# Changing a minibinder against a Mycobacteriales antitoxin-domain protein

The target was an antitoxin Xre/MbcA/ParS-like toxin-binding domain-containing protein from Mycobacteriales, possibly just one domain of it.

Target sequence: MRDKGGRVAADDPLSAHRMKLLGEAFTQTQLAKLVGVSPSQTSRWTSGEERPSPSAAPALIDLEHVYARARLVWGSETARIWMESSNAFLAGARPLDVLRTEGPGRVLEALDAEMWGGAA

The starting minibinder had 78 residues: SEREKLLELADELFELYLELDDLAYEEDEKEFKKKLEEIIERLEKVKKEVEKFEKASMGPKKFIQIDFIEGIIELLKQ

Predicted structure:
């Protein structure tokens, strides 16, 4: 369980916005799979009927933060492709898989390496 | 270089995004408004730099997706 002094509690006021943004690149079914919930849950998050549980909120936030960093440099399609493609910085793993199993730290490092190291 | 400048601008925008994300949890209305105003000011400066950079490039190519940040700011103004 993650505890950030009330900042990452069950009441994420941006959850509907995160779903709308991620919907540029991912389907409801894909988002449900990435976060580990049902598509009916992600649909209710999108509509604002429900906010993510404490167990689901960190995964949604992490996914959105990685996408947002990529999205600031690339269009939505390019960001999605990068996140789905095997990555040398991640020893051949896909950013989405590393994000799900390890969290965002190494994924953000891989993204920074891509943005900084591509000029060779 | 142009690549280094572009990356610096992208880094600044990402930091603004993270500050906006954290700001959604600010419960003190006075502090919320103060921080939002400061973030908007920084965004305007970054936006001007991006526009100058993109005008200097060949063609009407968009290198940095600043409209993403503008959308979040509008949400938080509600």
């Amino acid at each position: 369980m993650r505890d950030k002094g009330g900042r990452v509690a069950a009441d994420d006021p941006l959850s509907a916005h995160r779903m709308k943004l991620l919907g540029e690149a991912f389907t409801q079914t894909q988002l449900a799979k990435l976060v580990g919930v049902s598509p009916s849950q992600t649909s209710r998050w999108t509509s604002g009927e429900e906010r993510p549980s404490p167990s689901a909120a960190p995964a949604l936030i992490d996914l959105e933060h990685v996408y947002a960093r990529a999205r600031l440099v690339w269009g939505s399609e390019t960001a999605r492709i990068w996140m789905e493609s095997s990555n040398a910085f991640l020893a051949g793993a896909r950013p989405l898989d590393v994000l799900r199993t390890e969290g965002p730290g190494r994924v953000l490092e891989a993204l920074d390496a891509e943005m900084w190291g591509g000029a060779a | 270089s142009e690549r280094e400048k572009l990356l610096e601008l992208a880094d600044e925008l990402f930091e603004l995004y993270l500050e906006l994300d954290d700001l959604a949890y600010e419960e003190d209305e006075k502090e919320f408004k103060k921080k939002l105003e400061e973030i908007i000011e920084r965004l305007e400066k970054v936006k001007k730099e991006v526009e100058k950079f993109e005008k200097a490039s060949m063609g009407p190519k968009k290198f940095i997706q600043i409209d993403f940040i503008e959308g979040i700011i509008e949400l938080l103004k509600q």

The site was mostly helical, with nonpolar target residues such as L21, L72 and W116 alongside polar ones such as R18, E64, H65 and R69. All structures and effects reported here were computed, not measured. Each design was compared with the template, meaning the best design up to that point.

## 1. Positions 11, 24 and 63

The first design changed D to F at position 11, A to S at position 24 and F to M at position 63, and it ranked higher than the start. In the binder's first helix, A24 had rested against target L14, whereas S24 hydrogen-bonded to target D12 and R18. Position 11 lost its salt bridge to target R69, and loop position 63 only grazed the target with either residue. The serine hydroxyl was a plausible contributor, though no change was tested alone. This became the template.

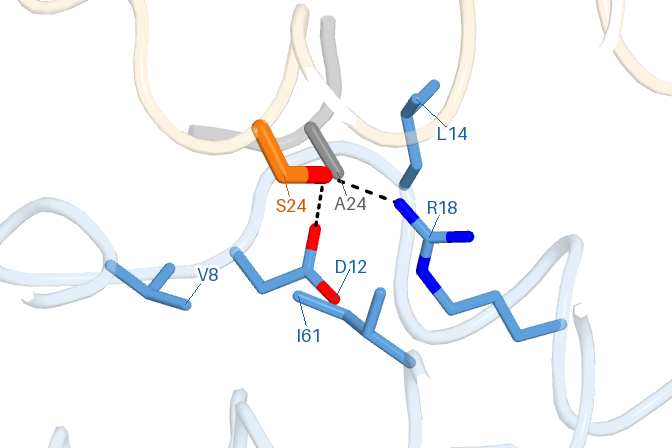
A to S at position 24 near target D12, L14 and R18, with the old side chain gray, the new one orange and target residues blue. In every panel, a dashed line is a polar contact in that particular model; some don't hold up in repeat predictions, and the text doesn't count them.

## 2. Positions 10, 24 and 65

With A to Y at position 10, S to E at position 24 and Q to F at position 65, predicted affinity decreased sharply. No reliable binding mode emerged. In the template, binder A10 touched target W116, and Q65, in a loop, lay along target L72, V73 and W74. Larger side chains may have crowded these spots, or E24 may have been repelled by target D12.

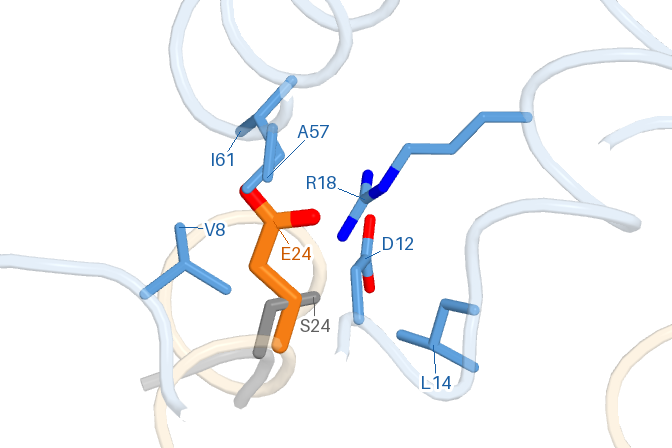
S to E at position 24, overlaid on the template's pose near target D12, L14 and R18.

## 3. Positions 3, 24 and 68

Combining R to M at position 3, S to F at position 24 and F to I at position 68 was predicted to be strongly deleterious. The binder could not be placed with confidence. Its R3 had hardly reached the target, but F68, in the third helix, had nestled among target L21, Y67, A68, R71 and L72. Isoleucine might have underfilled that patch, while phenylalanine at 24 had no hydroxyl to offer. Either could have been responsible.

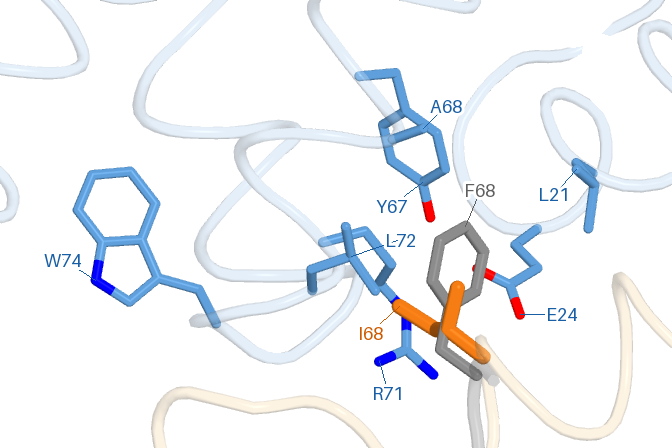
F to I at position 68, overlaid on the template's pose near target L21, Y67, A68, R71 and L72.

## 4. Positions 14, 18 and 75

This design changed F to S at position 14, L to S at position 18 and L to A at position 75, and ranked lower. Binder F14 had covered target R69, L72, V73, M115 and W116, but serine kept only R69, adding a hydrogen bond to it. Binder S18 scarcely reached target H65, and A75 gave up the leucine's contacts with target H17, K20 and L21. The combined loss of nonpolar surface probably outweighed the new bond.

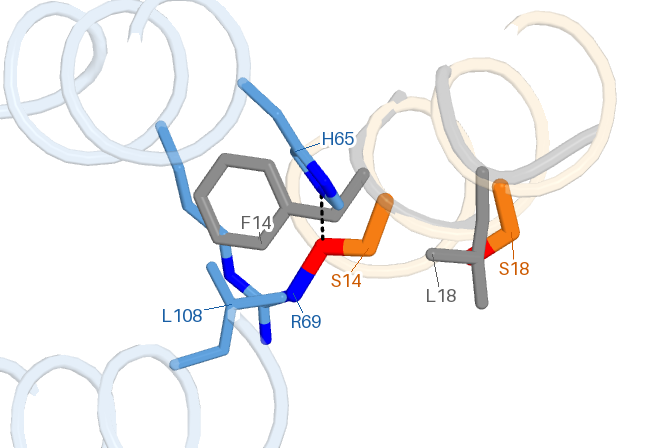
F to S at position 14 and L to S at position 18, near target H65 and R69.

## 5. Positions 21, 24 and 68

Predicted affinity fell steeply with D to Y at position 21, S to M at position 24 and F to I at position 68. There was no trustworthy pose to inspect. In the template's first helix, D21 formed a salt bridge with target R18 and a hydrogen bond with target H65. Removing its charge along with the binder's S24 hydroxyl and F68 ring disturbed several contacts at once, so the cause remained open.

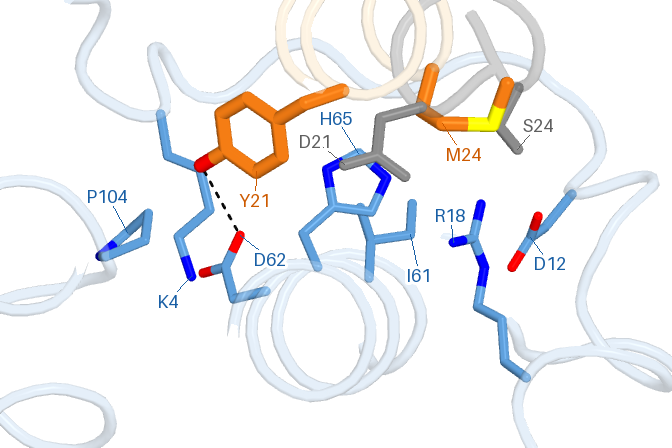
S to M at position 24 and D to Y at position 21, near target D12, R18, I61 and H65.

## 6. Position 14

On its own, F to L at position 14 was predicted to be deleterious. Leucine still touched target R69 but no longer L72, V73, M115 or W116. Together with the earlier serine, this suggested that being hydrophobic was not enough and that the position needed the ring's breadth.

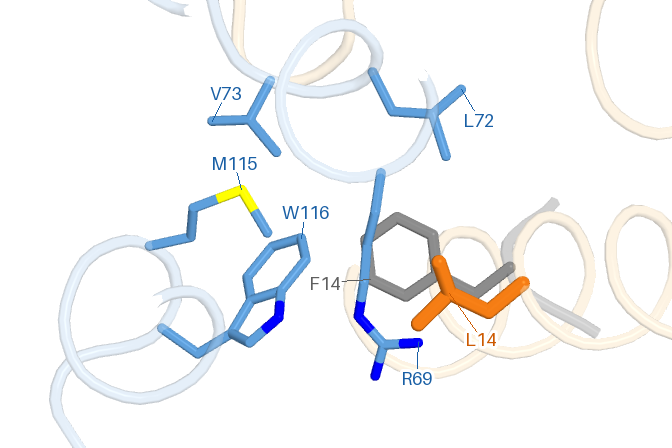
F to L at position 14, near target R69, L72, V73, M115 and W116.

## 7. Position 71

Changing G to E at position 71 greatly increased predicted affinity. The glycine, in the binder's third helix, had made no consistent contact, while glutamate leaned on target L21. Elsewhere, binder M58 gained contact with target V73 and W116, and binder K62 hydrogen-bonded to the backbone of target M115.

The new carboxylate sat near target E24, so charge pairing did not explain the gain. Replacing a flexible glycine may have steadied the helix while adding some packing. This became the template.

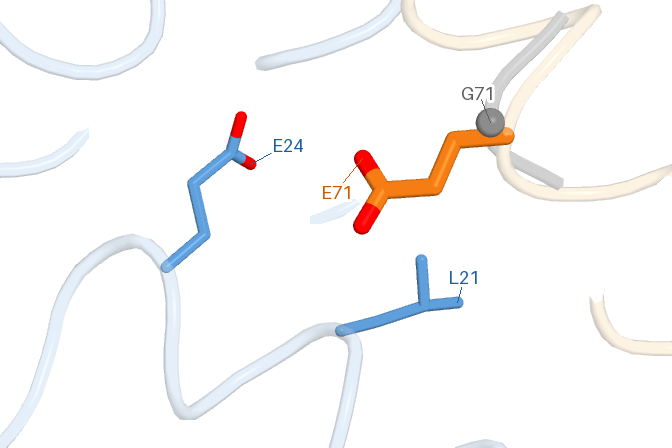
G to E at position 71, near target L21 and E24.

## 8. Position 18

With L to Y at position 18, the design ranked higher. Leucine had touched only target H65. Tyrosine kept that contact and reached along target R69, hydrogen-bonding to it as well. A ring with a polar tip probably suited arginine, which offers both a hydrocarbon stem and hydrogen-bond donors. Binder Y17 also gained contact with target L72. This design took over as the template.

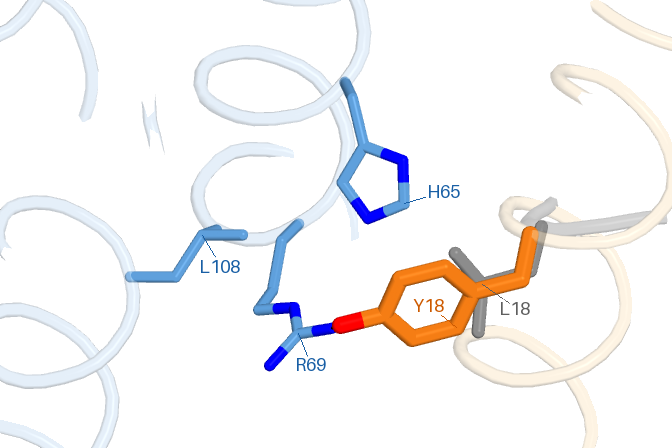
L to Y at position 18, near target H65 and R69.

## 9. Positions 13, 63 and 75

Together, L to F at position 13, M to R at position 63 and L to S at position 75 were predicted to be about neutral. Binder F13 touched target L72 as leucine had. Position 63 bonded to target V73 backbone to backbone, which arginine could do equally well. Binder S75 lost target K20 and L21 but still touched and hydrogen-bonded to H17. These positions looked tolerant, although opposing effects could have cancelled. The template stayed the same.

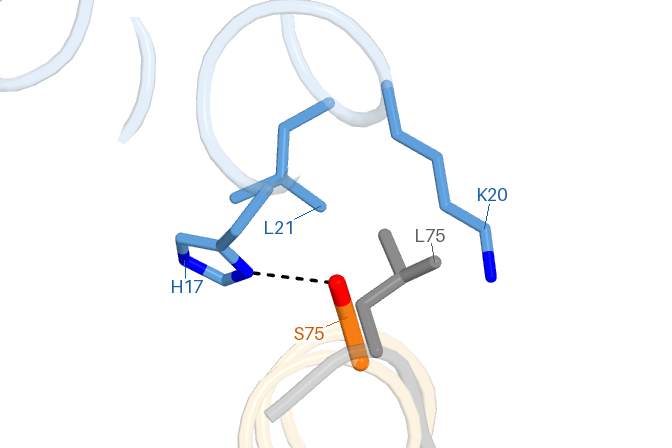
L to S at position 75, near target H17, K20 and L21.

## 10. Position 21

The design with D to H at position 21 ranked far lower. Histidine still lay against target I61 and H65 and found a hydrogen bond to target D62, but the salt bridge to R18 and the hydrogen bond to H65 were gone. Those bonds appeared to matter much more than any repulsion between the aspartate and nearby target E64.

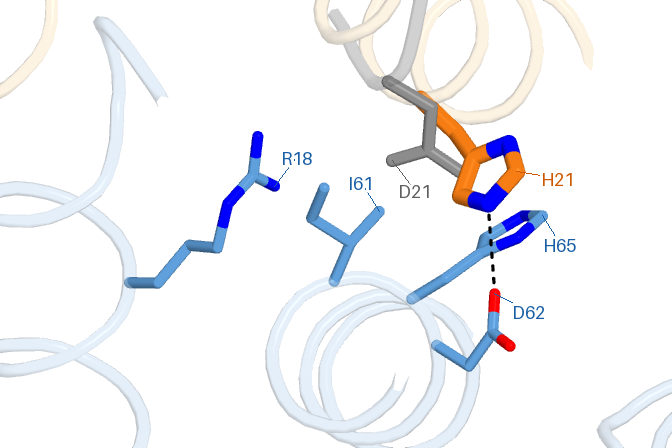
D to H at position 21, near target R18, I61, D62 and H65.

## 11. Positions 17, 27 and 65

Predicted affinity decreased with Y to H at position 17, E to K at position 27 and Q to M at position 65. Binder H17 kept the tyrosine's hydrogen bond to target E64 but lost contact with target L72. Binder M65 only brushed that leucine, whereas glutamine had bonded to its backbone and to target R71 and had touched V73 and W74. Position 27 had little contact to lose, making the other two the likelier causes.

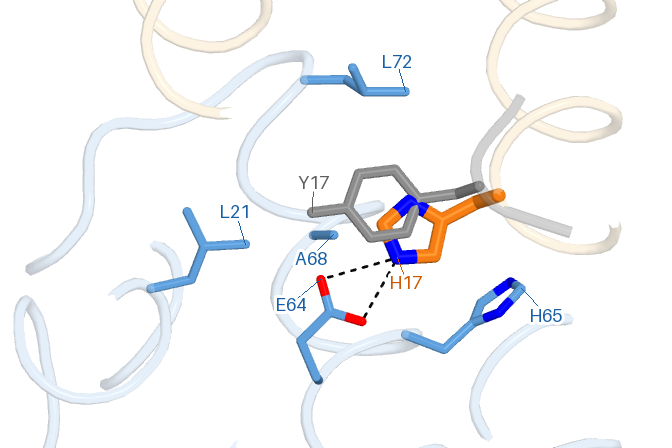
Y to H at position 17, near target E64, H65, A68 and L72.

## 12. Position 76

Changing L to K at position 76 ranked the design lower. Near the end of the binder's third helix, leucine had rested on target H17, and lysine made no lasting contact. A flexible, charged side chain presumably preferred solvent to the histidine ring.

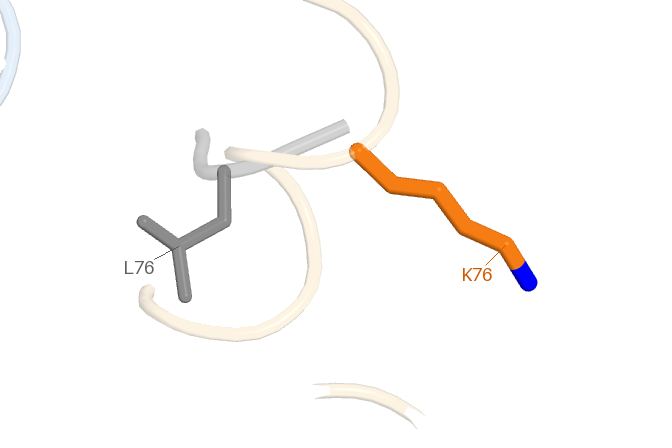
L to K at position 76, with no target residue close enough to draw.

## 13. Position 76

The change L to N at position 76 was predicted to be deleterious. Asparagine hydrogen-bonded to target H17 instead of packing against it, and binder Y18 lost its bond to target R69. With both lysine and asparagine falling short, nonpolar contact seemed the better fit here.

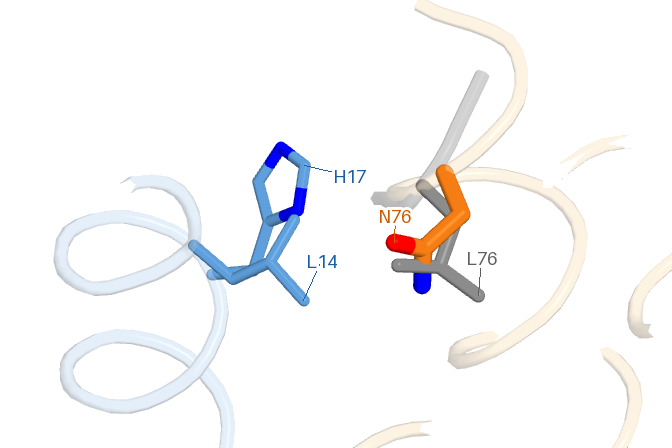
L to N at position 76, near target L14 and H17.

## 14. Position 24

With S to T at position 24, predicted affinity decreased. Threonine kept both hydrogen bonds, to target D12 and R18, and added packing against D12 and I61, so local contacts did not explain the drop. Further along the helix, binder F14 lost target V73 and W116, hinting that the extra methyl shifted how the binder sat.

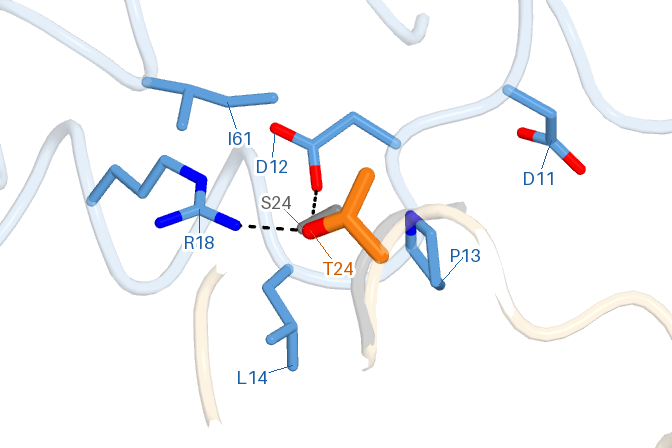
S to T at position 24, near target D12, R18 and I61.

## 15. Position 20

Changing L to F at position 20, in the first helix, gave a lower-ranked design. The backbone hydrogen bond to target R18 survived, and the ring added contact with target L14 and R18. However, binder F14 and M58 both lost target V73, and binder Y17 lost target L72. The added bulk may have cost better packing elsewhere.

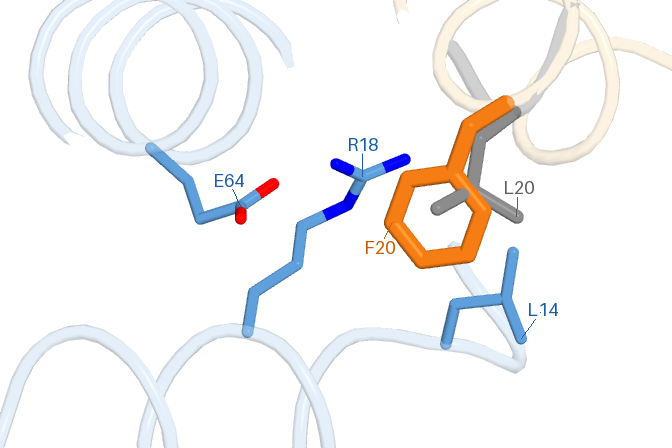
L to F at position 20, near target L14, R18 and E64.

## 16. Position 20

The change L to E at position 20 was predicted to be strongly deleterious. The backbone bond to target R18 disappeared, and the carboxylate came close to target E64. With binder D21 already near that glutamate, another negative charge was probably too much.

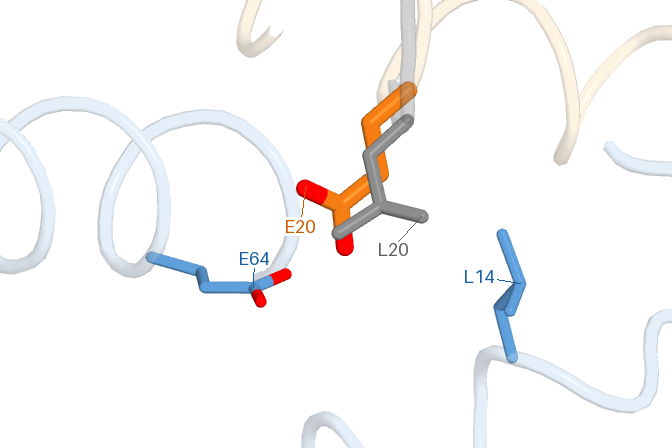
L to E at position 20, near target L14 and E64.

## What the predictions favored for this target

Design 8 was the best overall and ranked far higher than the start, with a confidently modelled interface. It carried D to F at position 11, L to Y at position 18, A to S at position 24, F to M at position 63 and G to E at position 71.

Final sequence: SEREKLLELAFELFELYYELDDLSYEEDEKEFKKKLEEIIERLEKVKKEVEKFEKASMGPKKMIQIDFIEEIIELLKQ

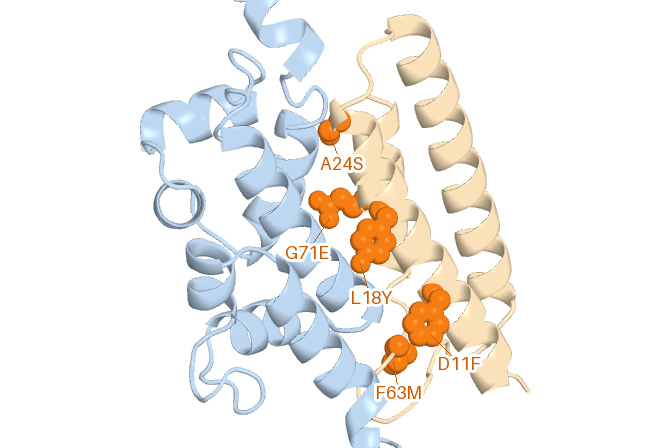
The final complex, with the target pale blue, the binder pale orange and side chains that differ from the start as orange spheres.

Along the binder's first helix, the predictions favored aromatic packing next to a compact polar cluster. That meant F14 over target L72, V73 and W116, and Y18 against target H65 and R69, followed by D21 pairing with target R18 and a small S24 bonding to target D12 and R18.

In the third helix, they favored glutamate over glycine at position 71, against target L21, and a nonpolar L76 on target H17. Binder Y17, Q65 and F68 also made extensive contacts around target L72, but were only changed in combination, so their individual importance was less certain. Positions 13, 63 and 75 appeared more forgiving.

The predictions argued against shrinking position 14, losing the charge at 21, enlarging the serine at 24, putting polar residues at 76, and replacing L20 with a ring or, especially, an acid close to target E64.